The target is a translation initiation factor from the Bacteroidota/Chlorobiota group, or possibly one domain of it.

Target sequence: MVSKSHLDAMVTLKVRFEKKGRRGKGVTVVSGFHHTREDLESLARKLKSTCGAGGTVKNETIEIQGDHREKVKALLADMGFNVGK

Starting minibinder: LARRVLRRARRFARRARLRLKVNRSGGDTAFALIDRNGDVILAFHFYADGDIYVSFGDDDPEFLDADDPDYARRLRRVIRRFRRLVA

Predicted structure:
Amino acid sequence: MVSKSHLDAMVTLKVRFEKKGRRGKGVTVVSGFHHTREDLESLARKLKSTCGAGGTVKNETIEIQGDHREKVKALLADMGFNVGK
Amino acid sequence: LARRVLRRARRFARRARLRLKVNRSGGDTAFALIDRNGDVILAFHFYADGDIYVSFGDDDPEFLDADDPDYARRLRRVIRRFRRLVA
């Protein structure tokens, strides 16, 4: 198994909010991965639990229901990922 | 509806000793039921305008548009699945 911290140092993740409809509806999207589907699914489970929200892995991104950008960025940084602005 | 679903989910969480995280904002009600492994097994978001987001476990989420002609049918199916889960 490849060390998570080694992979994290080689990747800069982006966290954005994607609007879906009106009144601020949308999802928090994490992108920039070069990881396996299994790794993304494991990370998505942790993000969903921390945010208290639903979510899914889609097209090599992670979507978390709602606007959780601050919490997601903080958690990713705590886990050792480089996170873009 | 959101209050009744949340009340039933809260009762189930207590009975099954699972965590329930609740987020309320702007007339919206959202919650996630979290198992002992830390995995979200159910998440709902009831929007103030009647739209509903729901996901069961790792299934693809379903978005119910309150203006969809099939809304009532899809909602009944979602609620039936929810009731089986928390029975």
């Amino acid at each position: 198994m490849v060390s998570k911290s080694h992979l994290d140092a080689m990747v800069t993740l982006k966290v954005r909010f994607e609007k879906k409809g009106r009144r601020g509806k949308g999802v928090t999207v994490v992108s920039g991965f070069h990881h396996t589907r299994e790794d993304l699914e494991s990370l998505a489970r942790k993000l969903k639990s921390t945010c208290g929200a639903g979510g899914t892995v889609k097209n090599e991104t992670i979507e978390i229901q709602g606007d959780h950008r601050e919490k997601v960025k903080a958690l990713l940084a705590d886990m050792g990922f480089n996170v873009g602005k | 509806l959101a209050r009744r679903v949340l009340r039933r989910a809260r009762r189930f969480a207590r009975r099954a000793r699972l965590r329930l995280k609740v987020n309320r904002s702007g007339g919206d009600t959202a919650f996630a039921l979290i198992d002992r492994n830390g995995d979200v097994i159910l998440a709902f978001h009831f929007y103030a305008d009647g739209d509903i987001y729901v996901s069961f476990g790792d299934d693809d989420p379903e978005f119910l548009d309150a203006d969809d002609p099939d809304y009532a049918r899809r909602l009944r199916r979602v609620i039936r699945r929810f009731r089986r889960l928390v029975a």

All structures and outcomes here are computed predictions, and none has been confirmed by experiment.

## Position 38

If we put aspartate in place of the binder's Gly38, do we lose affinity? No, we are predicted to gain it. This loop glycine hydrogen-bonds to the target's Ser49 through its backbone. Aspartate offers a side-chain bond to that serine, a likely source of the gain. This candidate becomes the parent, the best design so far.

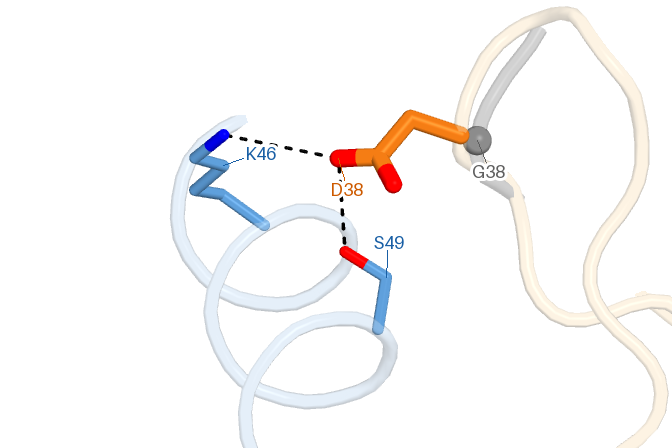
Aspartate in place of Gly38 near target Lys46 and Ser49, with the old side chain gray, the new one orange and target residues blue. The close-ups each come from a single predicted structure, whose polar contacts are dashed; the description keeps to bonds found in a majority of the models.

## Positions 48 and 49

With leucines in place of Ala48 and Asp49, how does the binder compare with the parent? It is predicted to bind about as well, so the parent stays. Loop residue 48 makes no steady contact either way. Leu49 trades salt bridges with the target's Arg23 and Lys25 for packing and a backbone hydrogen bond with Arg22. These may offset the loss, along with that of binder Asp58's bridge to target Lys48.

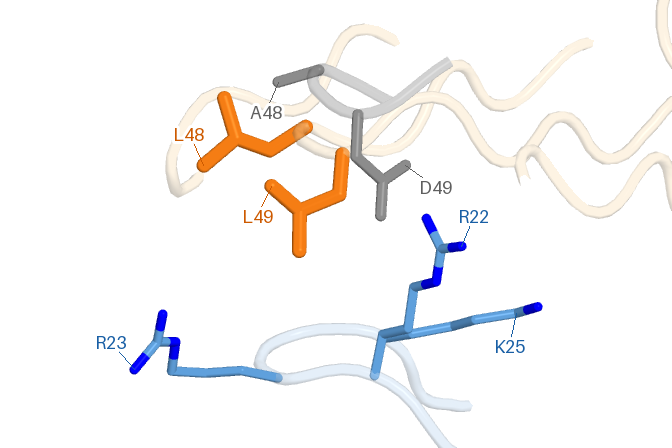
Leucines in place of Ala48 and Asp49, with target Arg22, Arg23 and Lys25.

## Positions 49 and 51

Do glutamate in place of Asp49 and asparagine in place of Asp51 give tighter binding? No, predicted binding is weaker. Both aspartates pair with the target's Lys25, but Glu49 only grazes it and the neutral Asn51, on strand 4, loses contact. Asp58's bridge also goes. Leaving Lys25 without either acidic partner probably hurts.

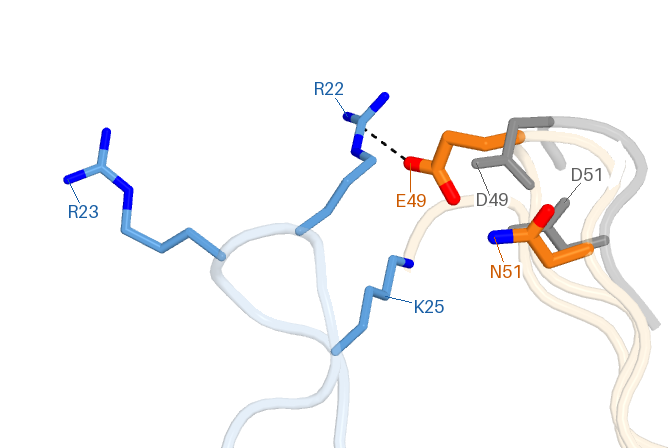
Glutamate in place of Asp49 and asparagine in place of Asp51, with target Arg22, Arg23 and Lys25.

## Asparagine at 32

Does asparagine in place of Ala32 reduce affinity? Yes, predicted affinity drops sharply. From strand 2, alanine's methyl group rests against the target's Gly52. The candidate yields no reliable complex, suggesting little room for a larger, polar group against that backbone.

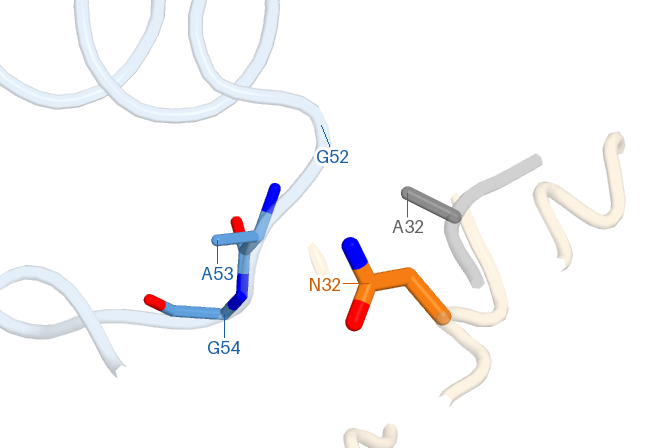
Asparagine in place of Ala32, with target Gly52, Ala53 and Gly54.

## Methionine at 32

Does methionine in place of Ala32 disrupt association? Yes, it is predicted to do so severely, and again the binder cannot be placed with confidence. Methionine is flexible and nonpolar, so size looks a likelier obstacle beside the target's Gly52 than polarity.

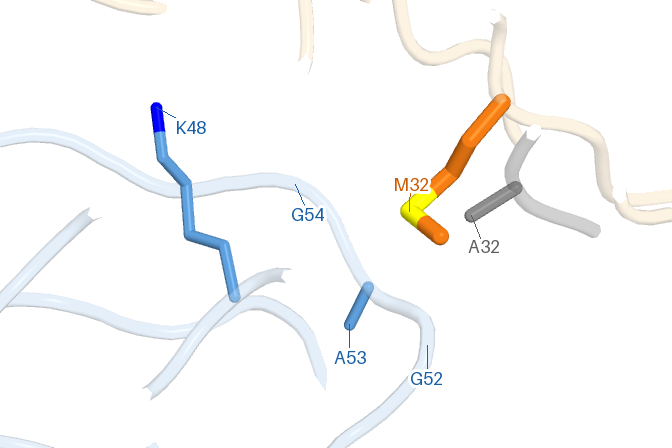
Methionine in place of Ala32, with target Lys48, Gly52, Ala53 and Gly54.

## Positions 23, 32 and 51

What happens to recognition with tyrosine in place of Asn23 and glutamates in place of Ala32 and Asp51? It suffers greatly in the prediction. In the parent, Asn23 on strand 1 skims the target's Cys51 and Gly52, Ala32 meets Gly52, and Asp51 pairs with Lys25. No dependable pose remains. Enlarging residue 32 could suffice to explain this, leaving the other swaps unjudged.

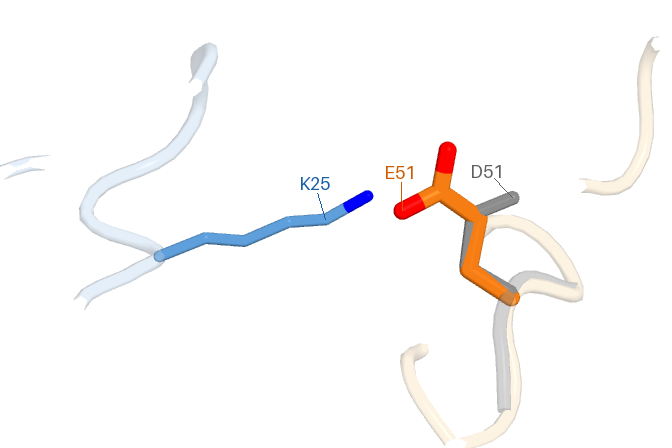
Glutamate in place of Asp51 near target Lys25, with the candidate laid onto the parent's pose.

## Positions 55 and 58

If we put glutamine in place of Ser55 and glutamate in place of Asp58, do we lose affinity? No, we gain a great deal in the prediction. Ser55, on strand 4, hardly reaches the target's Gly54, whereas the longer glutamine hydrogen-bonds to Lys48 and the backbone of Gly55. Glu58 keeps the loop's salt bridge with Lys48, and binder Ala43 now rests on target Ala53. Glutamine's bonds are a plausible cause, though neither swap is tested alone. Both enter the new parent.

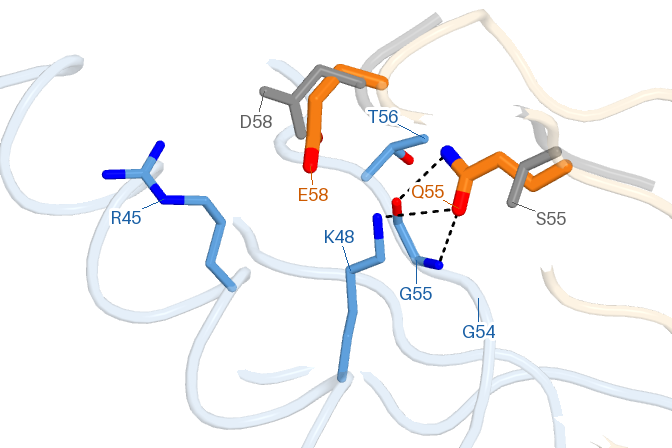
Glutamine in place of Ser55 and glutamate in place of Asp58, with target Arg45, Lys48, Gly54, Gly55 and Thr56.

## Positions 48 and 55

How does the binder fare with proline in place of Ala48 and arginine in place of Gln55? It is predicted to bind far more weakly. Arginine keeps the bond to target Gly55 but brings positive charge beside Lys48, where glutamine made a hydrogen bond. Binder Ala43 and Pro61 also lose their packing. Repulsion is a reasonable suspect, although proline, which loses alanine's faint touch on target Arg23, could also strain its loop.

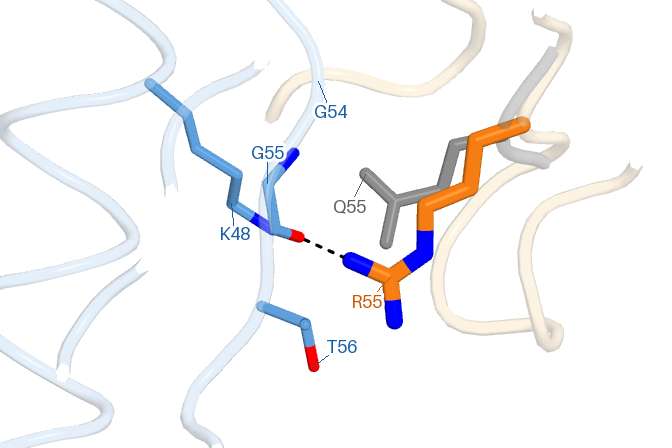
Arginine in place of Gln55, with target Lys48, Gly54, Gly55 and Thr56.

## Position 25

Does aspartate in place of Ser25 make the binder hold more tightly? No, predicted binding is essentially unchanged, and the swap is not kept. Neither residue at this strand 1 position steadily contacts the target, so the added charge has no evident partner.

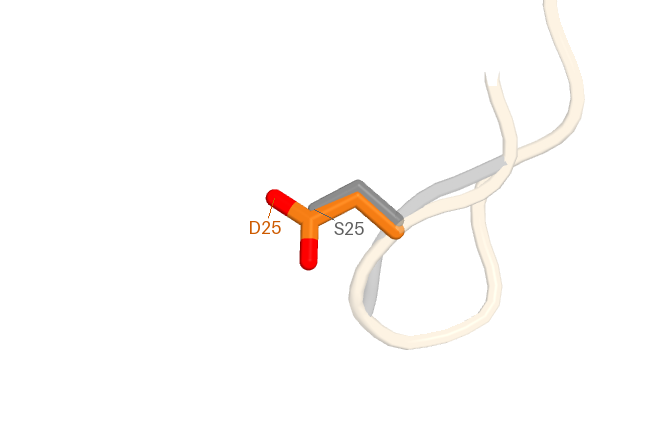
Aspartate in place of Ser25, with no target residue close enough to draw.

## Positions 34 and 38

Do phenylalanine in place of Ile34 and serine in place of Asp38 reduce affinity? Yes, predicted affinity falls steeply. On strand 2, Phe34 extends isoleucine's contact with target Ser49 to Lys48 and Gly52. Ser38 lies against Arg45 but lacks the bonds to Ser49 and the salt bridge to Lys46 that Asp38 makes in this parent. New contacts form elsewhere, while binder Val40, Ala43 and Tyr53 lose some packing. The ring may shift the fit, and the missing acid may add to the cost.

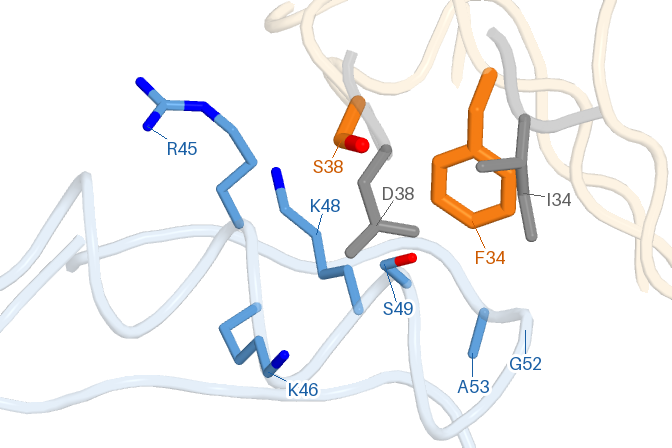
Phenylalanine in place of Ile34 and serine in place of Asp38, with target Arg45, Lys46, Lys48, Ser49, Gly52 and Ala53.

## Positions 32, 40 and 49

Is association disrupted by threonine in place of Ala32, tyrosine in place of Val40 and tryptophan in place of Asp49? Yes, severely, according to the prediction. The parent's residues meet the target at Gly52, at Lys48 and Ser49, and at Lys25, respectively. All three grow, and no trustworthy complex emerges. Crowding at 32 fits the earlier candidates, but any of the swaps could contribute.

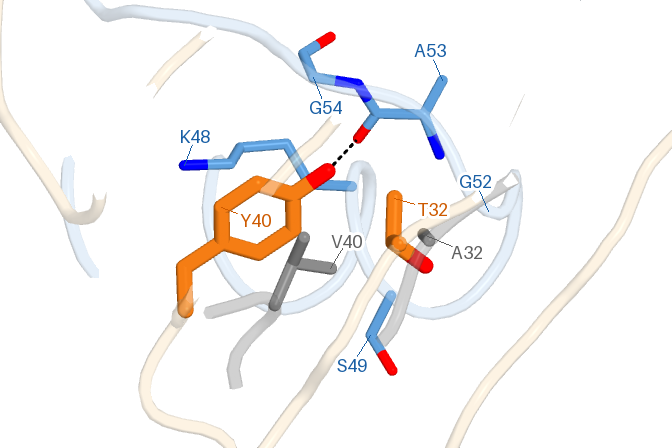
Threonine in place of Ala32 and tyrosine in place of Val40, with target Lys48, Ser49, Gly52, Ala53 and Gly54.

## Positions 25, 37 and 63

How is recognition affected by aspartates in place of Ser25 and Asn37, with tyrosine in place of Phe63? It looks essentially the same in the prediction, so the parent stays. Neither new acid finds a steady partner. On strand 5, tyrosine's hydroxyl turns a glancing contact with target Lys25 into a hydrogen bond, without evident net benefit.

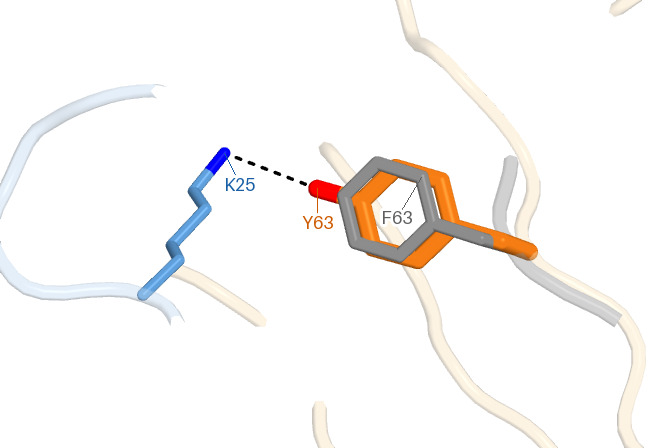
Tyrosine in place of Phe63, with target Lys25.

## Position 54

If we put alanine in place of Val54, do we lose affinity? No, predicted affinity holds, and the parent is retained. Neither residue makes steady target contact. Side chains alternate faces along a strand, so this one probably points away while its neighbours Tyr53 and Gln55 engage the target.

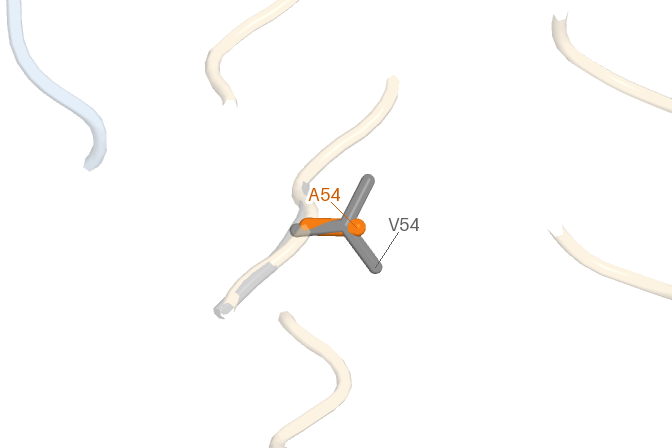
Alanine in place of Val54, with no target residue close enough to draw.

## Positions 51 and 55

How does a candidate with glycine in place of Asp51 and lysine in place of Gln55 compare? It is predicted to bind much more weakly. Glycine gives up the salt bridge with target Lys25. Lysine replaces glutamine's hydrogen bonds with packing on target Gly55 and a like charge near Lys48, while Glu58's bridge and Ala43's packing disappear. This echoes the arginine at 55, though the missing Asp51 may share responsibility.

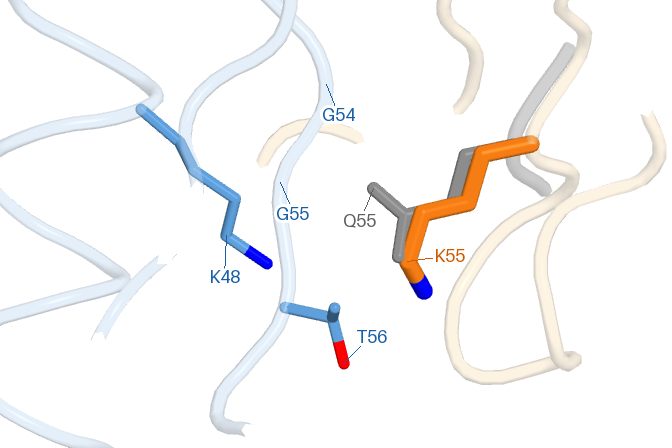
Lysine in place of Gln55, with target Lys48, Gly54, Gly55 and Thr56.

## Positions 49 and 53

Do arginine in place of Asp49 and glutamine in place of Tyr53 tighten binding? No, predicted binding is weaker. Arg49 loses the bridge to target Lys25 and sits against the similarly charged Arg23. Gln53 still reaches target Gln65, now with a hydrogen bond, but lacks tyrosine's packing on Gly54 and bond to the Gly55 backbone. Either repulsion or the missing ring could be responsible.

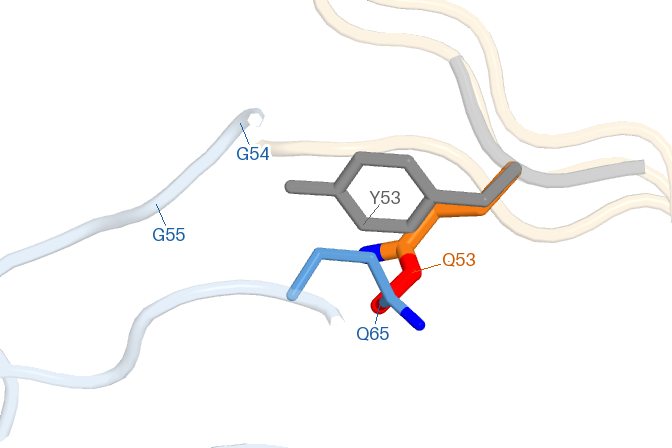
Glutamine in place of Tyr53, with target Gly54, Gly55 and Gln65.

## Position 16

Does arginine in place of Ala16 reduce affinity? No, predicted affinity seems steady, and the parent is unchanged. This helix position has no lasting target contact with either residue, which probably explains why positive charge is tolerated.

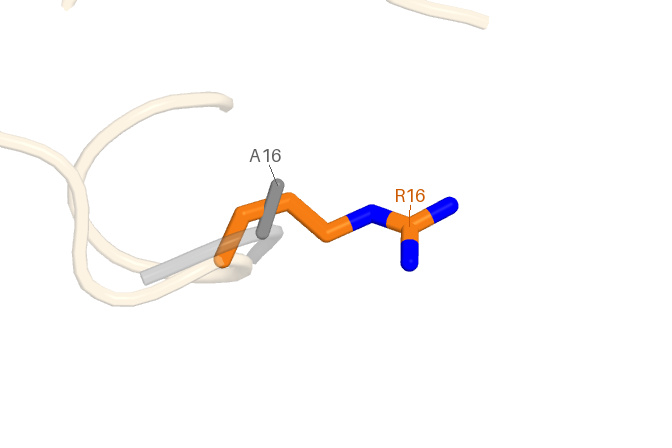
Arginine in place of Ala16, with no target residue close enough to draw.

## Positions 50, 57 and 63

Do aspartate in place of Gly50 and tyrosines in place of Gly57 and Phe63 disrupt association? No, they are predicted to promote it, and all three are kept. Asp50, like the glycine, makes no steady contact. Loop residue 57 goes from brushing target Lys48 to hydrogen-bonding with it through the binder's backbone, and Tyr63 bonds to Lys25. That tyrosine brought no gain in its earlier combination, so the former glycine positions may matter, but no swap is isolated.

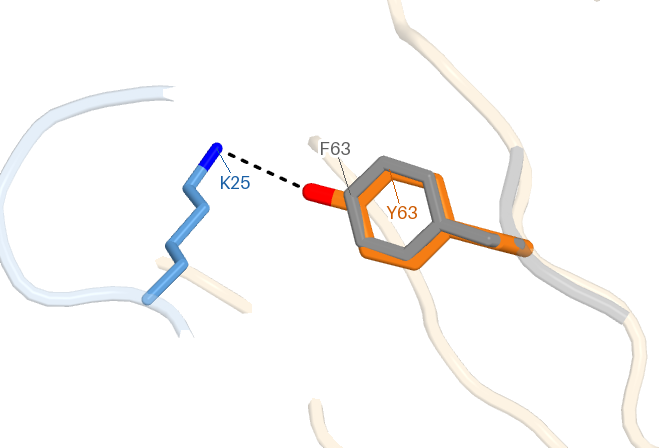
Tyrosine in place of Phe63, with target Lys25.

This candidate is the best overall, with a confidently modelled interface and predicted binding far better than the starting design's. It carries Asp38, Asp50, Gln55, Tyr57, Glu58 and Tyr63.

Final minibinder: LARRVLRRARRFARRARLRLKVNRSGGDTAFALIDRNDDVILAFHFYADDDIYVQFYEDDPEYLDADDPDYARRLRRVIRRFRRLVA

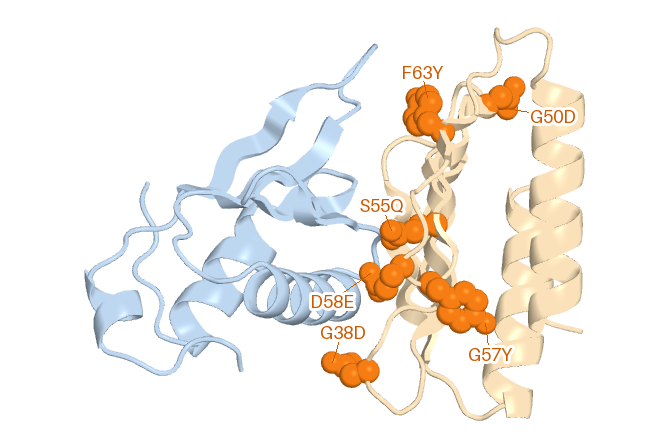
The final complex, with the target pale blue, the binder pale orange and side chains that differ from the start as orange spheres.

## What the target wants

The predictions favor acidic and hydrogen-bonding partners for the target's positive side chains. Binder Asp38 serves Lys46 and Ser49, Asp39 pairs with Arg45, and Gln55, Glu58 and the Tyr57 backbone meet Lys48. Target Lys25 is surrounded by Tyr47, Asp49, Asp51 and Tyr63, of which Asp49 appears replaceable by leucine.

The target's stretch from Gly52 to Gly55 seems to call for a close fit: small alanines at binder positions 32 and 43, and tyrosine's flat ring at 53. Beside it, Ile34 and Val40 provide modest nonpolar bulk against target Ser49, and Lys21 bonds to the backbone of Ser49 and Thr50.

Above all, the predictions argue against enlarging Ala32. Candidates with positive charge at 49 or 55, no aspartate at 51, or aromatic rings at 34 or 40 also fare worse, though always alongside other swaps. Single swaps away from the interface, at 16, 25 and 54, make little predicted difference.